Editing an antibody against a Pseudorhodoferax transglycosylase-like protein

A tryptophan on a helix, flanked by an arginine and a histidine, marks this site on the SLT-domain transglycosylase-like protein of Pseudorhodoferax soli. The binder is an antibody Fv. Every structure and binding effect here comes from computation, not experiment.

Target sequence, possibly one domain of the protein: MYGIALQESQLTIGRTALPYPWTLNVGGRPERHRDAQAARAALRRYLRAGLTNVDCGPMQVNWRWHQDRLQTVERALDPYINLDVGAQLLADLRRTHGDWRLAIQLYHAGNLNTAERRGRAQRYLASVERRLQRHGHTLAAAIAEQSDGPGARRV

Starting design: VH: EVQLVESGAEVVKPGASVKMSCKASGYTFTHYEMHWIKQTPGQGLEWIGAISPYNGKTSYTQKFKVKATLTSDKSSSTAYMQLSSLTSEDSAVYFCARAVYFKNAGFLYWGQGTSVTVSS VL: DIVMTQSPASLTVSLGQRATISCRASKSVYDGGKYILHWYQQRPGQPPKLLIYLASLRLSGVPARFNGSGSGTDFTLNIHPVEEEDAATYYCQHSSDRPWTFGSGTKLEIK

The two are predicted to dock like this:
């Protein structure tokens, strides 16, 4: 359904323009590390220090909120596991809200309680749409393609 | 489709133990904690605790720390709760529940409830 | 432990009018940019049904007449216009610091 199209689009965009996999964001501060081992060591240091608000890996999956999915530092910074976890998270958001645009916005902003958060979420959605357009897609077309499967099912 | 199916109603005597189950389907069992909630007539809802099926870690509300024991079985995607040394105050409906998409979100999926009646 | 004080305990509202249910936390439930506060509806013989999570996010399939709002320690569920099927008990719940706790519930009746 639409979630699968966005998951595939993000994975296709990710494979074509994957963020650097050894990436952390610590309370808003981005860090790029030389290799997997350095990134894992840094994440372990932050967690030992009680700093759990850390976005991990190519999908920037937040440790504080999603550690049950990430489970270990090694999984959080394995590029393929991280991508799969991020895709599952988007699919769950879509299932919860019934709307891909809202799911993408909530993936980034966490909530839409303030005008500032709504603004960040709208900018993020616009950025996702621009990336899709650069690769010959539109969000509307991606939505339509998901709906066309045999026995078209909505999530 | 996410489903949580609990075991059937129990009628037990004071002092006994009871073990109930919550079978999960439609999602990756180890990716979410399983939560347990007690509901008594007129008292409302009480969070008992949670278990991680990934590593078996538990947390409990202090009131239930001795009363309840949470376990899980990855191979059958089933969570269990055992209540010990039952008294009439343990007569309630017990729910298992899973959160929306992150560990601290609200409980989107609930079992149908297991009724426990403690009577002499 | 965070105590959730819910009011009123019961409420009778005419069809089509507004029902307002309040929930106050004994300390802030704000964490990481989120108010970790949720609202449930429960009909007799059924498990609770999540309506709104993170204070204001309505689940798919929940009618727009249900609105959650609030910040800090004070939160509100508004139902407008009230319909007959809204007769139920409503609970707030926080999932910030453990242990997690529920409000005592508000029974809504339609007259």
């Amino acid at each position: 359904m639409y979630g699968i199209a966005l998951q595939e689009s993000q994975l296709t965009i990710g494979r074509t323009a994957l963020p650097y996999p050894w990436t952390l964001n610590v309370g808003g501060r981005p860090e790029r590390h030389r290799d997997a081992q350095a990134a894992r060591a840094a994440l372990r240091r932050y967690l030992r220090a009680g700093l759990t608000n850390v976005d991990c890996g190519p999908m920037q999956v937040n440790w504080r909120w999603h550690q049950d999915r990430l489970q270990t530092v090694e999984r959080a910074l394995d590029p393929y596991i991280n991508l799969d976890v991020g895709a599952q998270l988007l699919a769950d958001l879509r299932r919860t809200h019934g709307d891909w645009r809202l799911a993408i916005q909530l993936y980034h902003a966490g909530n839409l309680n303030t005008a500032e958060r709504r603004g960040r979420a709208q900018r993020y959605l616009a950025s996702v749409e621009r990336r899709l357009q650069r690769h010959g897609h539109t969000l509307a077309a991606a939505i339509a393609e998901q709906s066309d499967g045999p026995g078209a099912r909505r999530v | 489709e996410v489903q949580l199916v609990e075991s059937g109603a129990e009628v037990v005597k004071p002092g006994a133990s009871v073990k109930m189950s919550c079978k999960a389907s439609g999602y990756t069992f180890t990716h979410y904690e399983m939560h347990w909630i007690k509901q008594t007539p007129g008292q409302g809802l009480e969070w008992i605790g949670a278990i991680s099926p990934y590593n078996g870690k538990t947390s409990y509300t202090q009131k239930f720390k001795v009363k309840a024991t949470l376990t899980s079985d990855k191979s059958s995607s089933t969570a269990y709760m055992q209540l010990s040394s039952l008294t009439s105050e343990d007569s309630a409906v017990y729910f298992c529940a899973r959160a929306v998409y992150f560990k601290n979100a609200g409980f989107l999926y609930w079992g149908q409830g297991t009724s426990v009646t403690v009577s002499s | 432990d965070i105590v959730m004080t819910q009011s009123p305990a019961s409420l009778t509202v005419s069809l089509g009018q507004r029902a307002t249910i309040s929930c106050r936390a004994s300390k802030s439930v704000y964490d990481g940019g989120k108010y970790i506060l949720h609202w449930y509806q429960q009909r007799p013989g059924q498990p609770p049904k999540l309506l709104i999570y993170l204070a204001s996010l309505r689940l798919s399939g929940v009618p727009a007449r249900f609105n959650g709002s609030g910040s800090g320690t004070d939160f509100t569920l508004n139902i407008h216009p009230v319909e007959e099927e809204d007769a139920a008990t409503y609970y707030c719940q926080h999932s910030s610091d453990r242990p997690w706790t529920f409000g005592s519930g508000t029974k809504l009746e339609i007259k």

Numbering runs sequentially along each chain rather than following an antibody scheme. All edits are to the binder, whose residues are labelled heavy-chain or light-chain. The best design so far is initially the starting design.

1. Q: Does light-chain Y53R at least match the best design so far? A: No, it is predicted to fall far short. This framework tyrosine lies against target T96 and H97 and hydrogen-bonds to H97. The arginine variant has no reliable pose, suggesting that a flexible, charged side chain cannot replace the ring.

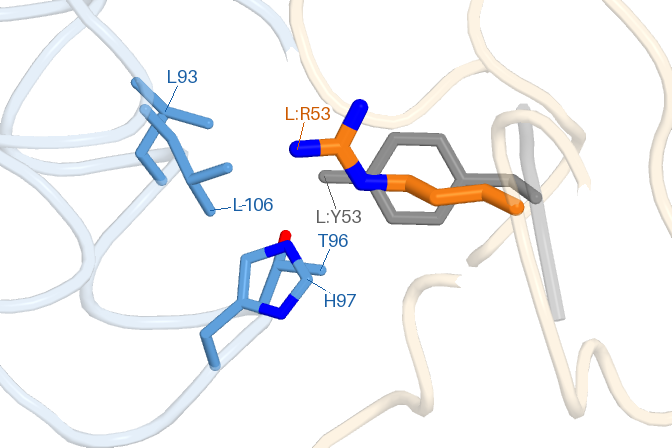
Light-chain Y53R near target T96 and H97, with the old side chain gray, the new one orange and target residues blue. Throughout, dashed lines are the polar contacts of just the one model drawn; a bond that most other predictions lack is treated as absent in the text.

2. Q: Does light-chain K34L raise, lower or preserve binding? A: It is predicted to lower it. The CDR-L1 lysine rests against target W65 and G110, while leucine leaves the pose uncertain. This spot may prefer a polar tip to a branched hydrocarbon.

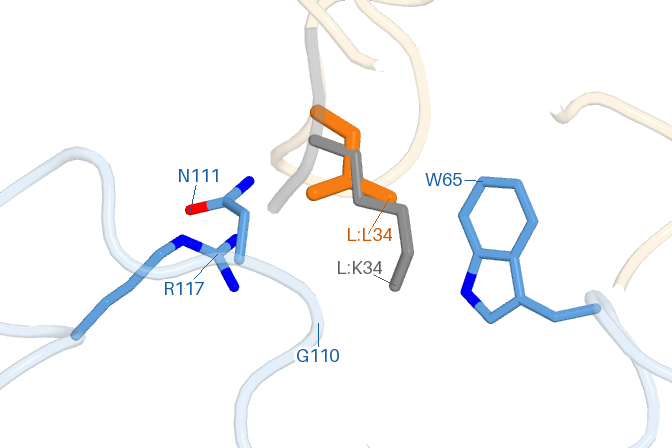
Light-chain K34L near target W65 and G110.

3. Q: What happens to binding with light-chain Y35W? A: It likely stays put. The CDR-L1 tyrosine only grazes target N113, and tryptophan makes no consistent contact, so little seems at stake. The edit is not kept.

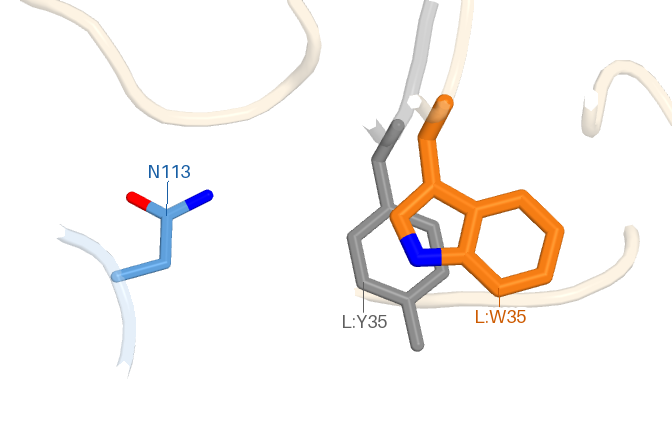
Light-chain Y35W near target N113.

4. Q: Following heavy-chain H31N, how does the binder compare with the best design so far? A: It is predicted to bind worse. The CDR-H1 histidine leans on target R69 and hydrogen-bonds to Q88. With asparagine the pose is doubtful, perhaps because an amide offers R69 less surface than a ring.

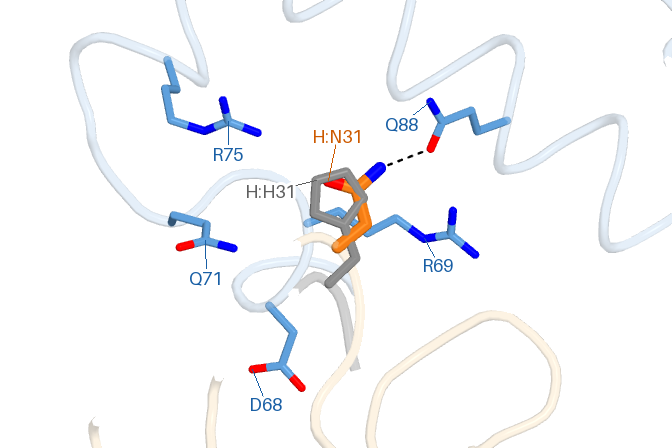
Heavy-chain H31N near target R69 and Q88.

5. Q: Is heavy-chain Y101W an improvement or a regression? A: Neither; it is predicted to perform on par. At this CDR-H3 position, both rings nestle against target H66, L89 and L93, and the backbone hydrogen bond to R69 persists. This largely hydrophobic patch apparently accepts either aromatic. Tyrosine stays.

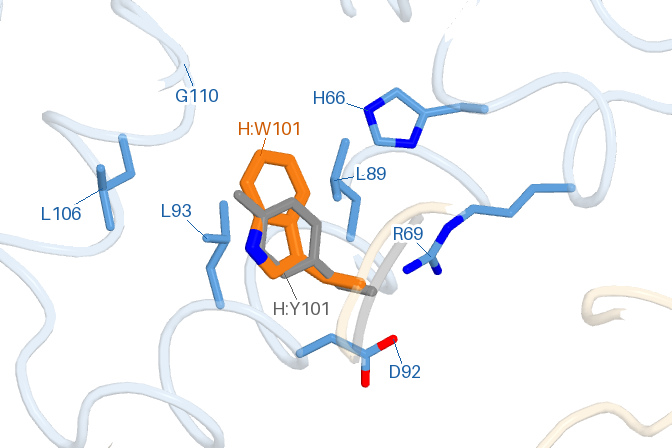
Heavy-chain Y101W near target H66, R69, L89 and L93.

6. Q: Does heavy-chain Y101T hold level with the best design so far? A: No, its predicted binding is far weaker, and no dependable pose emerges. Threonine is probably too short to cover target H66, L89 and L93 as tyrosine and tryptophan do.

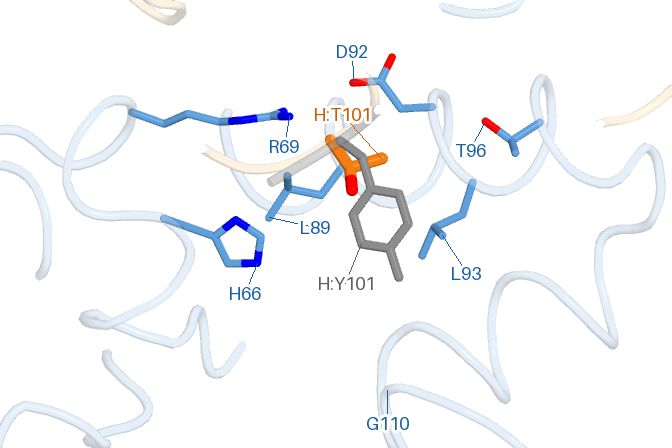
Heavy-chain Y101T near target H66, L89 and L93.

7. Q: Does light-chain D31N strengthen, weaken or preserve binding? A: It is predicted to weaken it greatly. The CDR-L1 aspartate forms a salt bridge with target R64 and touches W65. Asparagine keeps the shape but not the charge, and the pose becomes unreliable, which points to the charge as what matters.

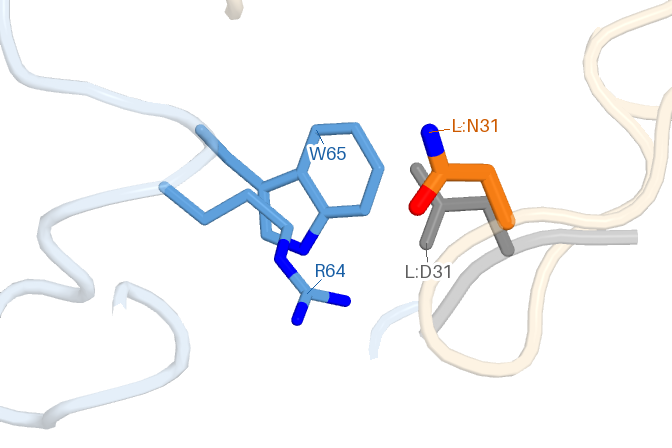
Light-chain D31N near target R64 and W65.

8. Q: What becomes of binding with light-chain G33W? A: It likely drops sharply. The backbone of this CDR-L1 glycine hydrogen-bonds to target N111 and R117. The tryptophan variant cannot be placed with confidence; its bulk may crowd this close approach or distort the loop.

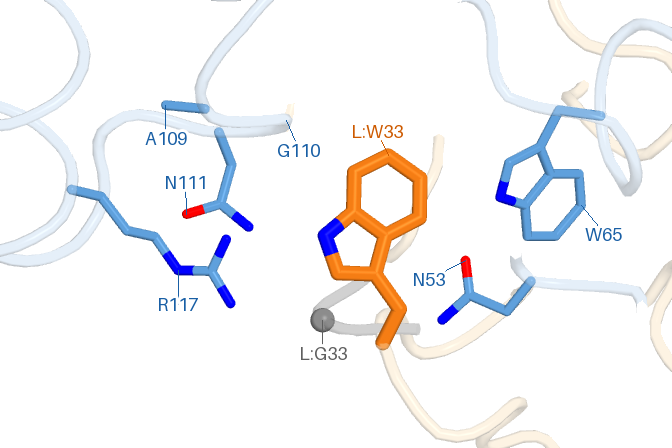
Light-chain G33W near target N111 and R117.

9. Q: After heavy-chain K103R, how does the binder compare with the best design so far? A: It is predicted to bind better. The CDR-H3 lysine merely brushes target R64, W65, Q67 and D68. Arginine forms a salt bridge with D68, lies along Q67 and makes a backbone-to-backbone hydrogen bond with W65. Its longer reach and broad charged tip probably suit D68. The edit is carried forward.

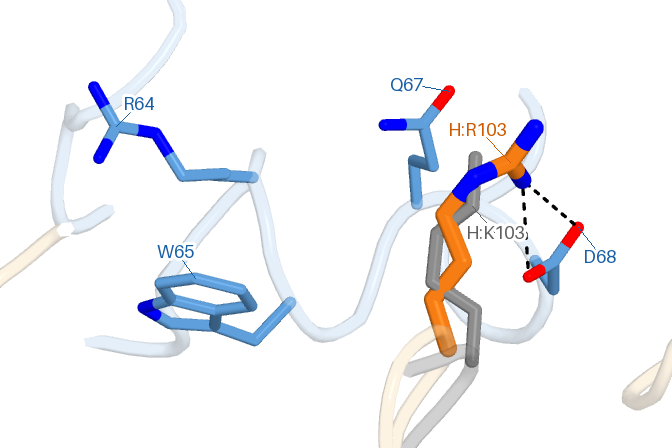
Heavy-chain K103R near target W65, Q67 and D68.

10. Q: Is heavy-chain F102M a step forward or back? A: A predicted step forward, and it is kept. Both side chains at this CDR-H3 position meet target W65. Heavy-chain R103 now also rests on W65, while heavy-chain V100 leaves target T96. Flexible methionine may let the loop settle more closely around the tryptophan.

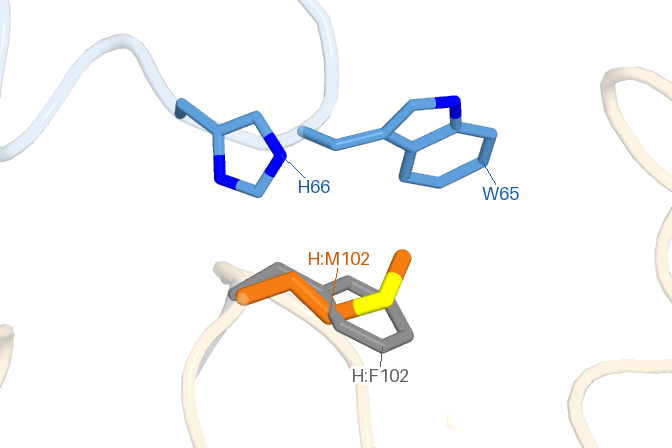
Heavy-chain F102M near target W65 and H66.

11. Q: Does light-chain K34N at least equal the best design so far? A: Yes, it is predicted to match it. Asparagine trades lysine's contacts with target W65 and G110 for a hydrogen bond to N111, which leucine's side chain could not offer. Light-chain D31 adds a backbone hydrogen bond to target R64. The exchange appears even, and is not adopted here.

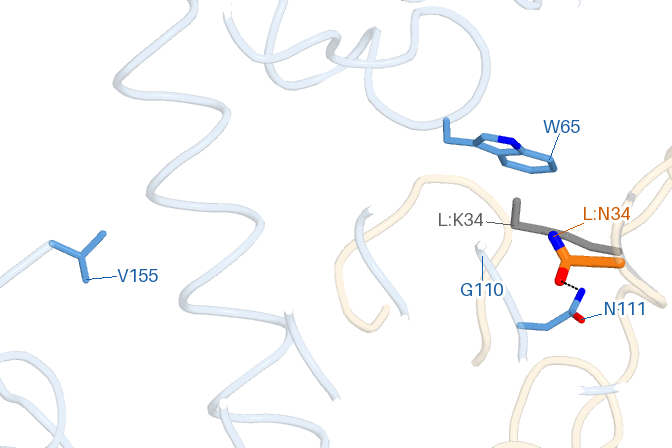
Light-chain K34N near target W65, G110 and N111.

12. Q: Do heavy-chain Y32H, light-chain G32N and light-chain K34N together raise, lower or preserve binding? A: They are predicted to raise it, and all three are kept. In CDR-H1, histidine gives up tyrosine's hydrogen bonds to target R69 and D92. In CDR-L1, light-chain N32 touches and hydrogen-bonds to target N53, where glycine only skimmed R64, W65 and R117. Light-chain N34 again bonds to target N111, while light-chain G33 loses its bond to R117. K34N alone is neutral, so the gain presumably needs at least one other edit, but none can be singled out.

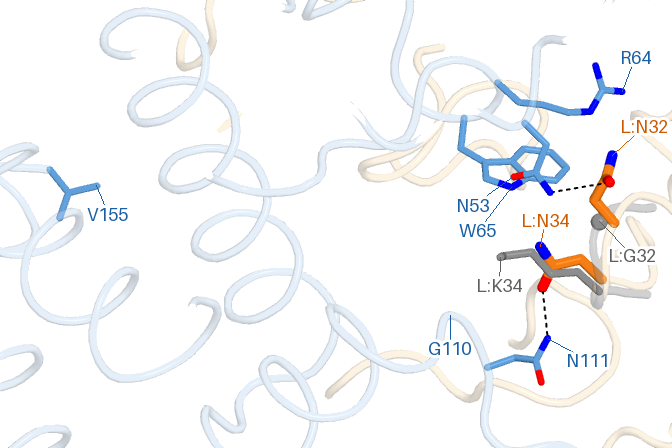
Light-chain K34N and G32N near target N53, W65 and N111.

13. Q: What happens to binding with light-chain L54Y? A: It likely falls steeply. The CDR-L2 leucine grazes target G110, and tyrosine grazes W65. Heavy-chain Y101 loses target L89, though heavy-chain V100 and M102 and light-chain N32 gain contacts. These shifts do not explain so large a drop.

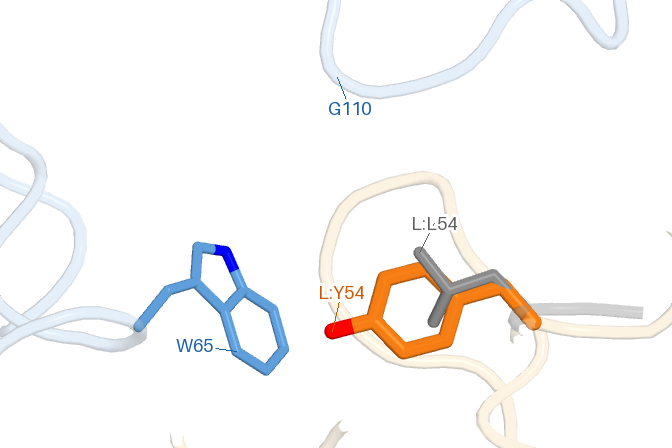
Light-chain L54Y near target W65 and G110.

14. Q: Following light-chain I36P, how does the binder compare with the best design so far? A: It is predicted to bind better, so proline stays. Isoleucine touches target W65, whereas proline has no lasting target contact. However, light-chain N34 now meets W65, and heavy-chain R103 presses against target D68. Proline may act indirectly by shaping CDR-L1.

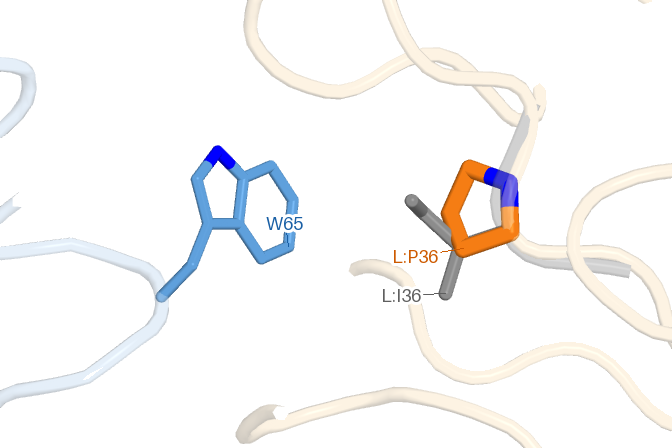
Light-chain I36P near target W65.

15. Q: Is light-chain Y53W an improvement or a regression? A: A large predicted regression. Tryptophan still touches target H97 but loses tyrosine's hydrogen bond to it and the contact with T96. The pose shifts, light-chain S56 loses its bond to target N113, and both contacts gained with I36P disappear. Since arginine also fares badly, tyrosine's particular size and hydroxyl seem to matter.

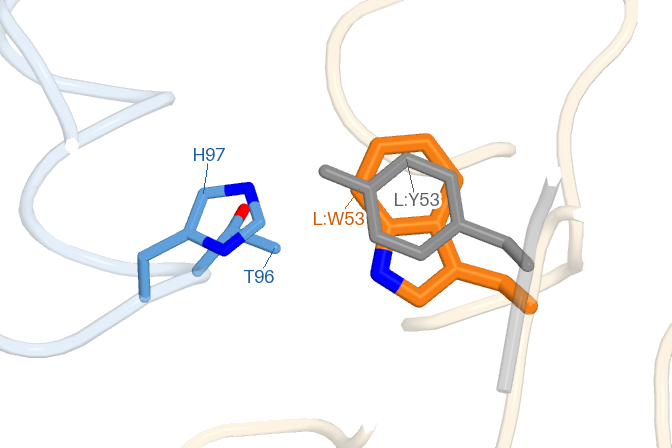
Light-chain Y53W near target T96 and H97.

16. Q: Does a variant with heavy-chain T30V, heavy-chain Y54L and light-chain N34S keep up with the best design so far? A: No, it is predicted to trail badly. In CDR-H1, valine lacks threonine's backbone hydrogen bond to target Q71, while leucine in CDR-H2 still touches Q71. Serine keeps the bond to target N111 but loses W65. Heavy-chain R103 fits less snugly against target D68, and heavy-chain E33 moves away from it. Several small losses may add up, but no single edit can be blamed.

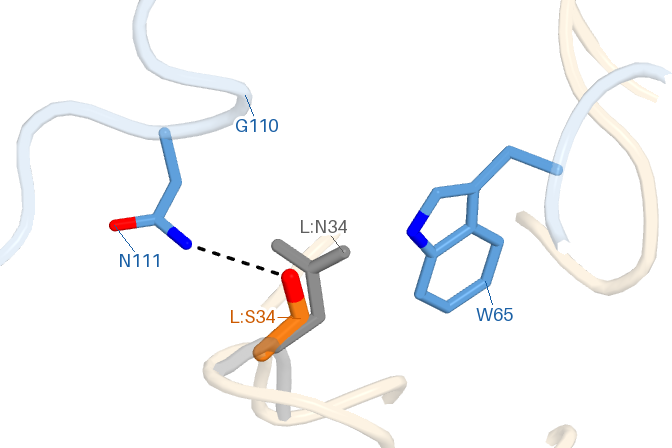
Light-chain N34S near target W65, G110 and N111.

17. Q: Do heavy-chain E33A, light-chain Y30N and light-chain P99L together raise, lower or preserve binding? A: They are predicted to preserve it, and are not kept. Alanine removes a CDR-H1 negative charge beside target D68; neither light-chain position contacts the target consistently, before or after. Light-chain D97 gains a salt bridge to target R64, which light-chain N32 stops touching. Heavy-chain R103 hydrogen-bonds to target Q67 but sits less tightly against D68 and nears the like-charged R64. Gains and losses may cancel.

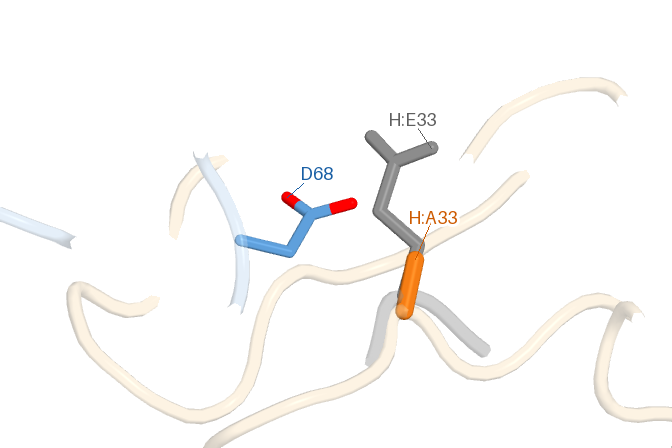
Heavy-chain E33A near target D68.

The best design overall is variant 14, with heavy-chain Y32H, F102M and K103R and light-chain G32N, K34N and I36P. It is predicted to bind far better than the starting design, with a confidently modelled interface.

Final design: VH: EVQLVESGAEVVKPGASVKMSCKASGYTFTHHEMHWIKQTPGQGLEWIGAISPYNGKTSYTQKFKVKATLTSDKSSSTAYMQLSSLTSEDSAVYFCARAVYMRNAGFLYWGQGTSVTVSS VL: DIVMTQSPASLTVSLGQRATISCRASKSVYDNGNYPLHWYQQRPGQPPKLLIYLASLRLSGVPARFNGSGSGTDFTLNIHPVEEEDAATYYCQHSSDRPWTFGSGTKLEIK

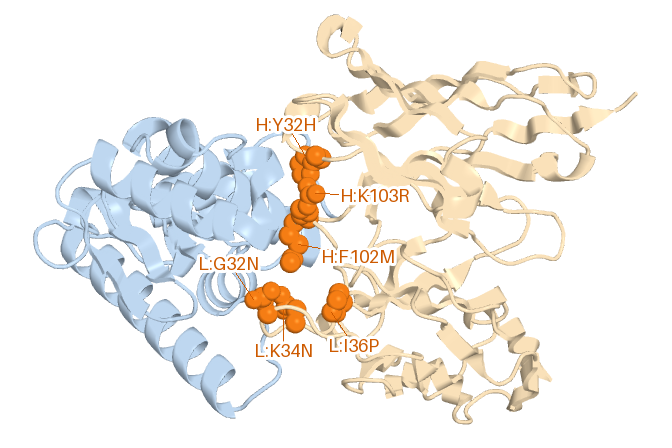
The final complex, with the target pale blue, the binder pale orange and side chains that differ from the start as orange spheres.

The predictions favor surrounding target W65, with methionine at heavy-chain 102, and pairing the nearby charges: light-chain D31 with target R64, and heavy-chain R103 with target D68. They favor a large aromatic at heavy-chain 101 over target L89 and L93, histidine at heavy-chain 31 against target R69, and tyrosine at light-chain 53 against target T96 and H97. In CDR-L1, they prefer glycine at light-chain 33, lysine or asparagine at 34 and proline at 36.

They disfavor neutralizing light-chain D31, shrinking heavy-chain H31 or Y101, placing leucine at light-chain 34, swapping light-chain Y53 for arginine or tryptophan, and adding bulky rings at light-chain 33 or 54.